Interviewer: The target is 4a-hydroxytetrahydrobiopterin dehydratase from Pseudomonadota: MNDDFQGWERRDKPPTLFRRFAFAQYAQTRAFLDALSALSEEIQRHPQNINFGTTYVNITIGAVDDTALSAEDEQFAGRIAALAERGE

The starting nanobody, numbered sequentially, is: QVQLVESGGGLVQAGGSLRLSCAVSGRTSDIAFTGWFRQAPGKEREFVAGIIVLIGMKYVADSAKGRFTISRDNAKNSVYLQMDSLKPEDTALYYCAASLSSWVDIETLGGEMDYWGQGTQVTVSS

A model of the two together, with the target as the first chain:
């Protein structure tokens, strides 16, 4: 198990950040997803992998190869986490 | 049960623009992701751009960033790809595709699409 990065699970093969966001009900999950979409449009970045249901969103950030996580990847992860704190 | 019909392809000079359209019909209420793929001669089909329908979140491949813009008209169930600053390497058969899955992973996305159009040819001359 890799060390966490500010609430994100750090993975090494490939270097990525993973986080599961959980919400009490759909309205909160939807608000988070809408905010994530707006952020993605603003900064012209998107998660490498996203999966979501009624009360959760799983997000993976980073490259698919062995390229190291960039400062931009880490900034993106931090901004996404901030969105979840607003909706909780 | 979903039908996808592409249009708007053609021959264009490098630096030019084209707008592709995809009309989506049939049982469209369960579509979770829709977008565009392309296949150049002798190459594997690759992702170009897509939209997570529920939230309008857009994905654009690195090779197309800054040049291609994807959009969707929810009322018409139509998906558009605006292609600007076209290059000869953009020459390919462009496919509209749709998935019932809410999972998006750029590496595996092509294998997870449930419906495909027949494709529209884009040829960019030098």
């Amino acid at each position: 198990m890799n060390d966490d990065f500010q609430g994100w699970e750090r993975r090494d093969k490939p270097p990525t950040l993973f986080r599961r966001f959980a919400f009490a009900q759909y309205a909160q999950t939807r608000a988070f997803l809408d905010a994530l979409s707006a952020l993605s449009e603003e900064i012209q970045r998107h998660p490498q992998n996203i999966n979501f249901g009624t009360t959760y969103v799983n997000i993976t950030i980073g490259a698919v190869d062995d390229t190291a996580l960039s400062a931009e990847d880490e900034q993106f992860a931090g901004r996404i986490a901030a969105l979840a704190e607003r909706g909780e | 049960q979903v039908q996808l019909v592409e249009s708007g392809g053609g021959l264009v000079q490098a630096g030019g623009s084209l707008r592709l359209s995809c009309a989506v019909s049939g049982r469209t209420s369960d579509i979770a992701f829709t977008g565009w793929f392309r296949q150049a001669p002798g190459k594997e089909r690759e992702f170009v751009a897509g939209i997570i329908v529920l939230i309008g979140m857009k994905y654009v491949a690195d090779s197309a960033k800054g040049r291609f813009t994807i959009s969707r008209d929810n009322a018409k169930n139509s998906v558009y790809l605006q292609m600007d600053s076209l290059k000869p390497e953009d020459t390919a058969l462009y496919y509209c595709a749709a998935s019932l899955s809410s999972w998006v992973d750029i590496e595996t996305l092509g294998g997870e699409m449930d419906y495909w159009g027949q494709g529209t040819q884009v040829t960019v001359s030098s």

Designer: Every structure and outcome here is a computed prediction, with nothing measured at the bench.

Interviewer: In the binder's CDR3, S102 touches target F52 and hydrogen-bonds to its backbone, while E107 touches target V64. Is S102N with E107K predicted to improve on the start?

Designer: Yes, and both carry forward. Each position keeps its neighbour, though N102 lacks serine's hydrogen bond, so the contacts don't explain the gain.

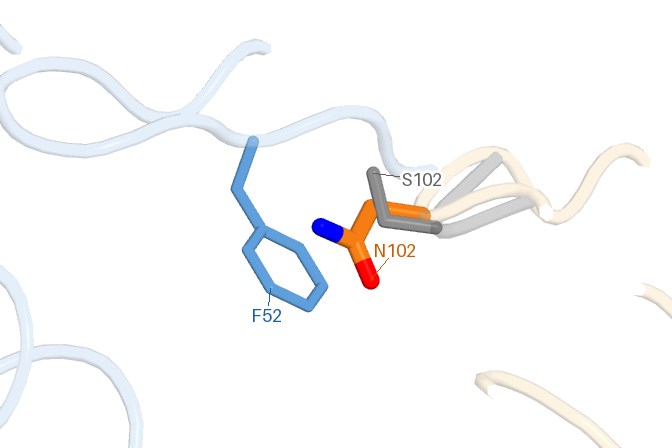
S102N beside target F52, with the old side chain gray, the new orange and the target blue. Each close-up shows one of several predicted models, with close polar atoms joined by dashes; the text follows the consensus of the predictions, so the two can differ.

Interviewer: Binder D105 hydrogen-bonds to target N49. Binder I106 lies against target H46, Q48 and V64, pairing backbones with Q48. Should D105P with I106D bind worse?

Designer: Yes, it is expected to. P105 has no stable contact, and D106 only grazes Q48 and V64. Proline may distort the pairing, or aspartate may resist burial.

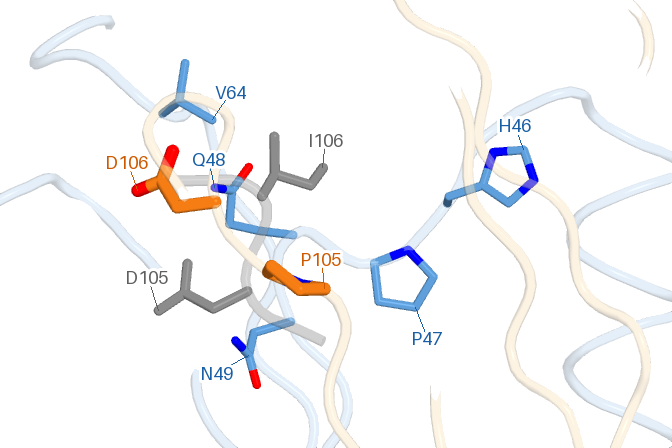
D105P and I106D near target H46, Q48, N49 and V64.

Interviewer: In CDR2, L54 touches target R30 and makes a backbone hydrogen bond to it. Binder V104 rests on target I50, their backbones paired. What is your verdict on L54D with V104F?

Designer: A large predicted hindrance, leaving no reliable placement for the binder. Either the new charge or the bulkier ring could be responsible.

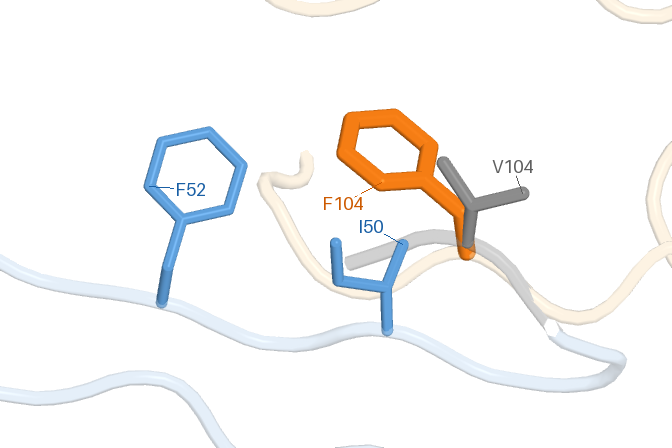
V104F near target I50 and F52.

Interviewer: Binder I106 and K107 both touch target V64. Does I106S with K107R weaken the interaction?

Designer: Yes, in the prediction. S106 keeps the backbone pairing but loses isoleucine's packing, while R107 gains a salt bridge to target D66. Added polar contacts apparently don't guarantee a better mutant.

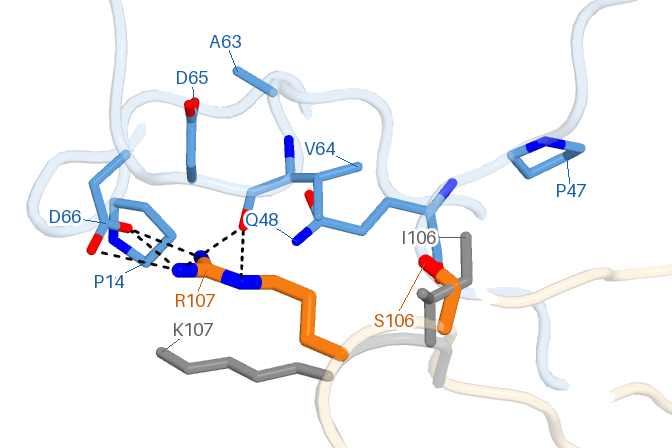
I106S and K107R near target P14, Q48, V64 and D66.

Interviewer: In CDR2, Y59 leans on target H46 and hydrogen-bonds to the backbone of target P47. What would you expect Y59K to do to binding?

Designer: Probably weaken it greatly, as no convincing complex is predicted. Flexible, charged lysine seems a poor replacement for a flat ring bearing a hydroxyl.

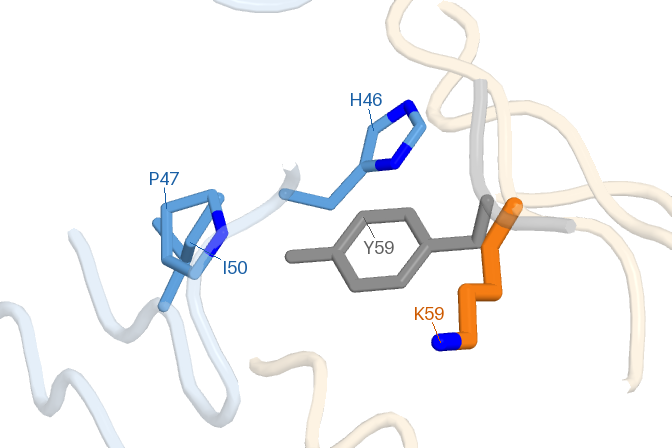
Y59K near target H46, P47 and I50.

Interviewer: Binder I55 sits against L33 and S37 on a target helix, with a backbone hydrogen bond to S37. Is I55K likely to be harmful?

Designer: Yes, very harmful by prediction, and the binder's position becomes uncertain. The patch around L33 probably favors a nonpolar side chain.

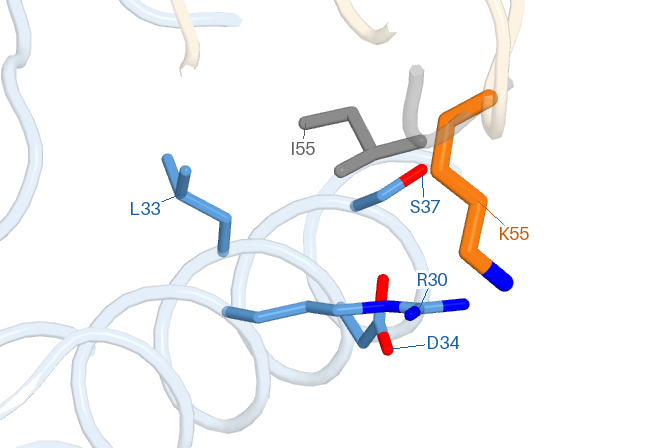
I55K near target R30, L33, D34 and S37.

Interviewer: Binder W103 only brushes the target strand at N49, I50 and N51. Is W103E a predicted improvement?

Designer: Yes, a large one, and it joins the best design so far. E103 hydrogen-bonds to N49 and rests against N51, while binder K107 gains contact with target Q48. Glutamate probably suits the two asparagine amides better than a bulky, poorly engaged ring.

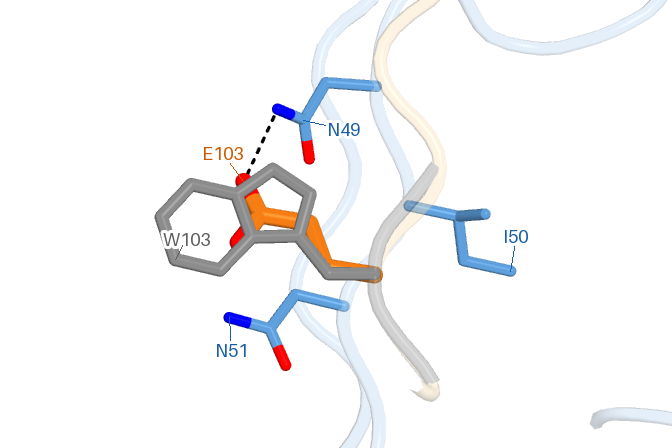
W103E beside target N49, I50 and N51.

Interviewer: Like I55, binder M57 meets the helix, touching target L36, S37 and S40, plus nearby P47. Should I55R with M57F bind worse?

Designer: Yes, it is predicted to bind far worse, with no dependable placement. Arginine brings charge to a nonpolar contact, and rigid phenylalanine may not fit where methionine bends.

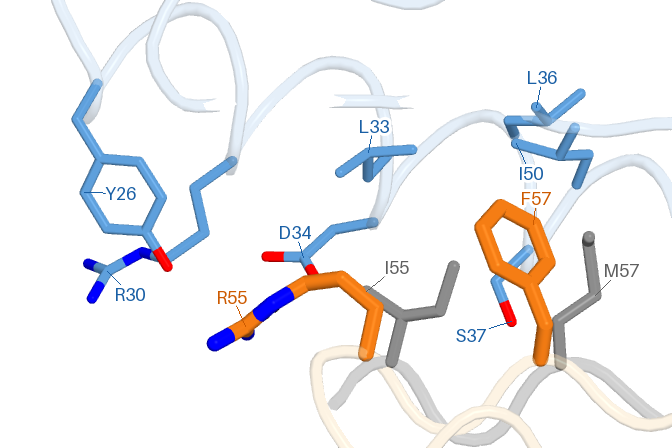
I55R and M57F near target L33, L36 and S37.

Interviewer: Binder E103 engages target N49 and N51, and I106 still touches target H46, Q48 and V64. Does E103Y with I106T help or hinder?

Designer: It hinders predicted binding. Y103 keeps both partners, but T106 retains only the backbone pairing, and binder M57 loses its bond to target S37. Neither substitution can be blamed alone.

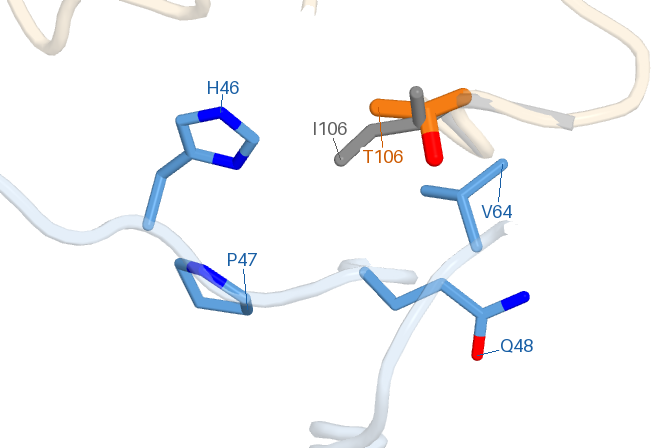
I106T near target H46, Q48 and V64.

Interviewer: Binder K107 now has a salt bridge to target D66, and I55 still covers target L33. Does I55K with K107R weaken the interaction?

Designer: Yes, the computed interaction is far weaker, with no trustworthy arrangement. I55K does that alone, so this says little about arginine.

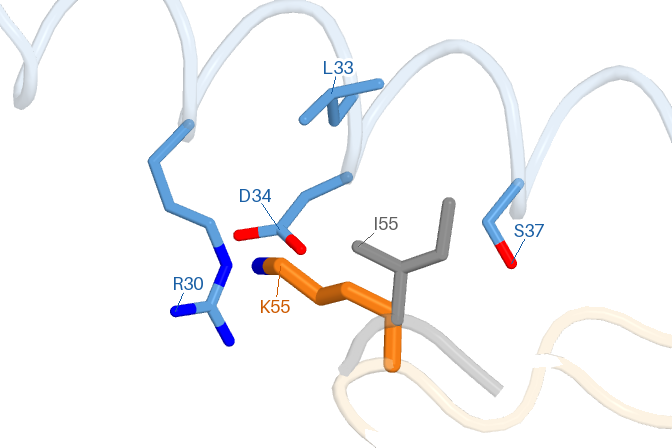
I55K, overlaid on the earlier design's pose, near target L33 and S37.

Interviewer: At that same helix contact, what do you expect from I55H?

Designer: Much weaker predicted binding, again without a settled position. Histidine is mostly uncharged, so polarity or shape probably matters here too.

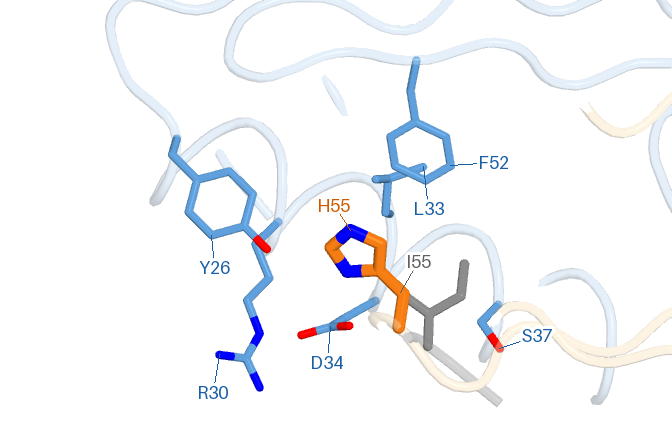
I55H near target R30, L33, D34 and S37.

Interviewer: Binder N102 now pairs backbones with target F52, while K107 bridges to target D66. Is N102G with K107E likely to do harm?

Designer: Yes, severe harm is predicted. G102 merely skims target F52 and G53, and E107 bonds to target N49, leaving D66. Glycine's flexibility and the lost salt bridge may both contribute.

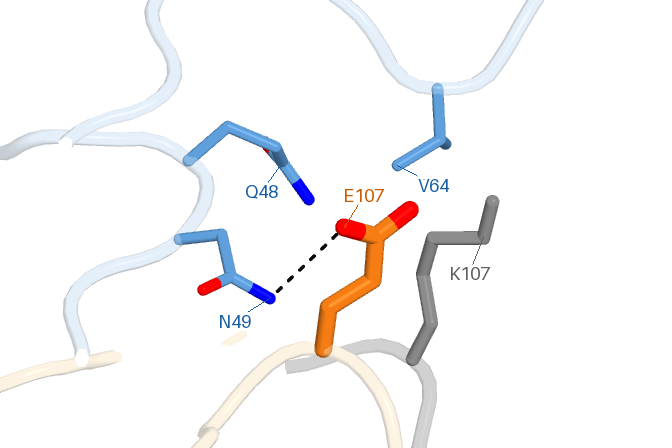
K107E near target Q48, N49 and V64, with the old binder overlaid on the new pose.

Interviewer: Binder V104 rests on target I50. Is V104W predicted to improve on the best design so far?

Designer: No, it is a big step backward. The backbone bond survives, but the packing against I50 goes and binder M57 changes neighbours. Tryptophan is probably too large for this spot.

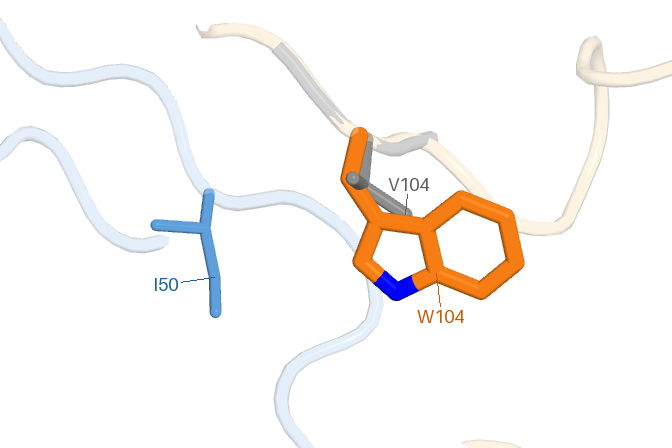
V104W beside target I50.

Interviewer: Binder N102 and I106 pair with the backbone at target F52 and Q48. Should N102I with I106L bind worse?

Designer: Yes, far worse, as modelled. I102 loses its pairing, while L106 holds Q48 but drops target H46 and V64. The loop may sit less snugly at both ends of the strand.

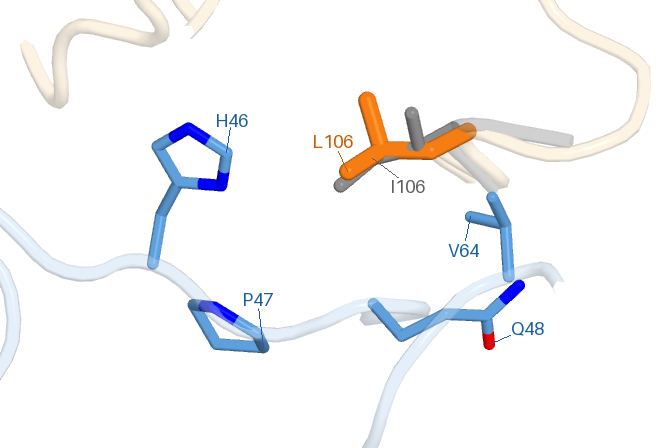
I106L near target H46, Q48 and V64.

Interviewer: Binder Y59 lies against target H46 and P47, and V104 against target I50. What is your verdict on Y59R with V104T?

Designer: A major predicted hindrance, with no clear docking position. Arginine may repeat lysine's problem at 59, though threonine also puts a hydroxyl into a nonpolar contact.

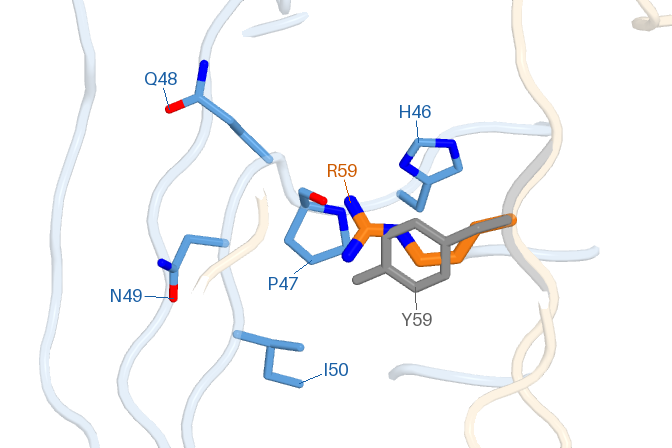
Y59R, overlaid on the earlier design's pose, near target H46 and P47.

Interviewer: Binder E103 hydrogen-bonds to target N49. Does E103S weaken the interaction?

Designer: Yes, the modelled interaction weakens. S103 still touches target N51 but loses the bond to N49, probably because serine is too short.

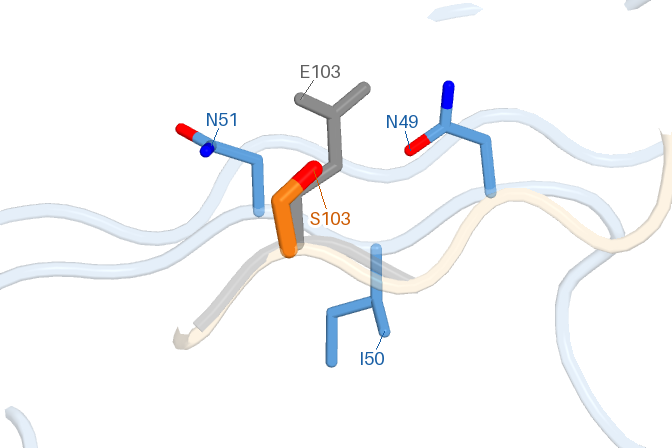
E103S beside target N49, I50 and N51.

Interviewer: Binder I106 touches target H46, Q48 and V64, whereas G111, also in CDR3, has no stable target contact. What should I106T with G111E do to binding?

Designer: Strengthen it, by prediction, so both carry forward. T106 gives up H46 and V64 but stays against Q48, adding a second hydrogen bond to its backbone. E111 makes no lasting contact, yet an indirect effect is possible, so threonine can't take sole credit.

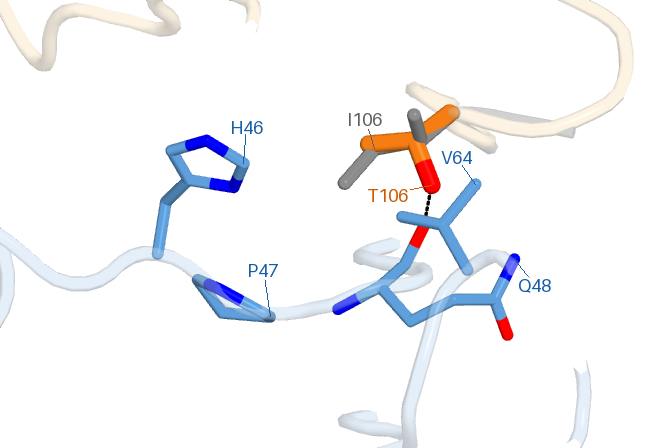
I106T near target H46, P47, Q48 and V64.

Interviewer: Binder Y59 hydrogen-bonds to target P47, and E103 to target N49. Is Y59Q with E103H likely to be harmful?

Designer: Yes, harm is expected. H103 keeps glutamate's partners, while Q59 bonds to target H46 but loses P47, and binder T106 loses its extra bond. Removing the ring or the negative charge could be the cause.

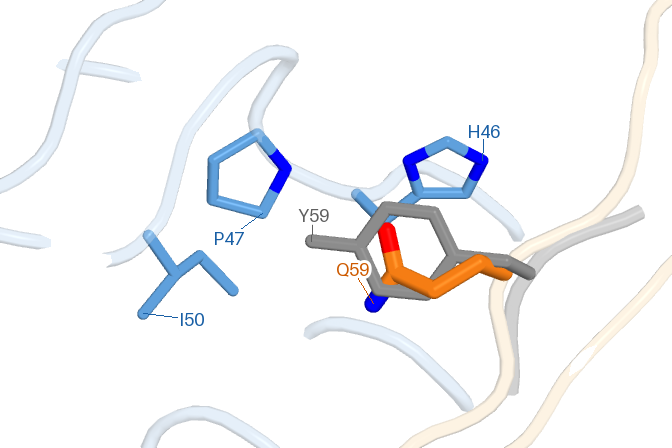
Y59Q near target H46, P47 and I50.

Interviewer: In CDR2, I52 touches target F52, and binder D105 hydrogen-bonds to target Q48 and N49. Is I52Y with D105Q a predicted improvement?

Designer: No, a large step backward, with no credible complex. Tyrosine may crowd F52, or the longer glutamine may misalign those bonds.

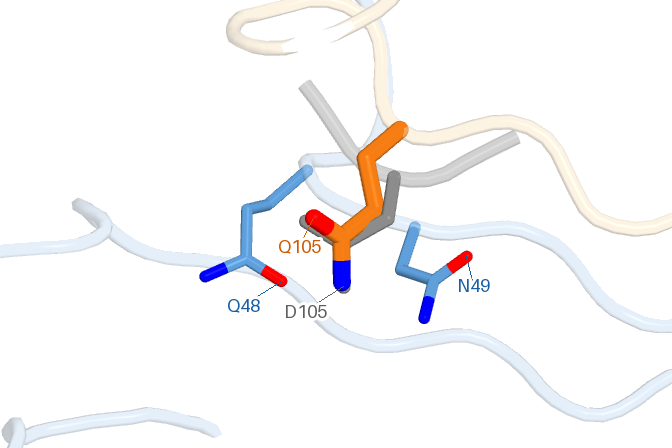
D105Q beside target Q48 and N49.

Interviewer: Which design comes out best overall?

Designer: The mutant carrying S102N, W103E, I106T, E107K and G111E, which has a confidently modelled interface and is predicted to bind far better than the start: QVQLVESGGGLVQAGGSLRLSCAVSGRTSDIAFTGWFRQAPGKEREFVAGIIVLIGMKYVADSAKGRFTISRDNAKNSVYLQMDSLKPEDTALYYCAASLSNEVDTKTLGEEMDYWGQGTQVTVSS

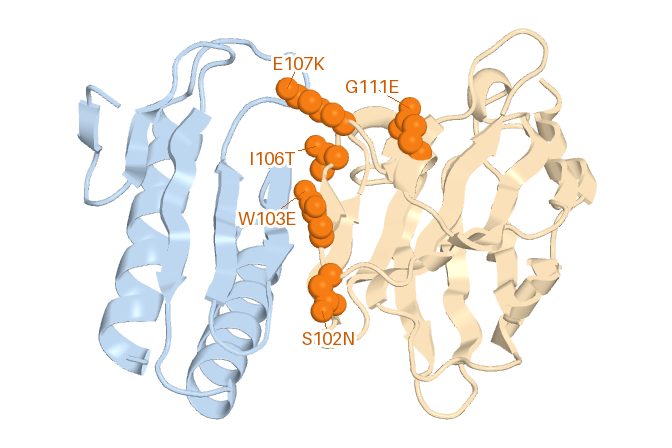
The final complex, with the target pale blue, the binder pale orange and the substituted side chains as orange spheres.

Interviewer: What does this target want from a binder?

Designer: The predictions favor a CDR3 whose positions 102, 104 and 106 pair backbones with target F52, I50 and Q48. They prefer compact, nonpolar valine at 104 and, at 103, a glutamate long enough to reach target N49. Binder N102, D105 and T106 supply hydrogen bonds, and K107 offers target D66 a positive charge, though those choices rest on paired substitutions.

In CDR2, they favor nonpolar I52 against target F52, nonpolar L54, I55 and M57 along the helix, and aromatic Y59 against target H46 and P47. The clearest things to avoid are lysine or histidine at binder position 55, lysine at 59, and tryptophan at 103 or 104.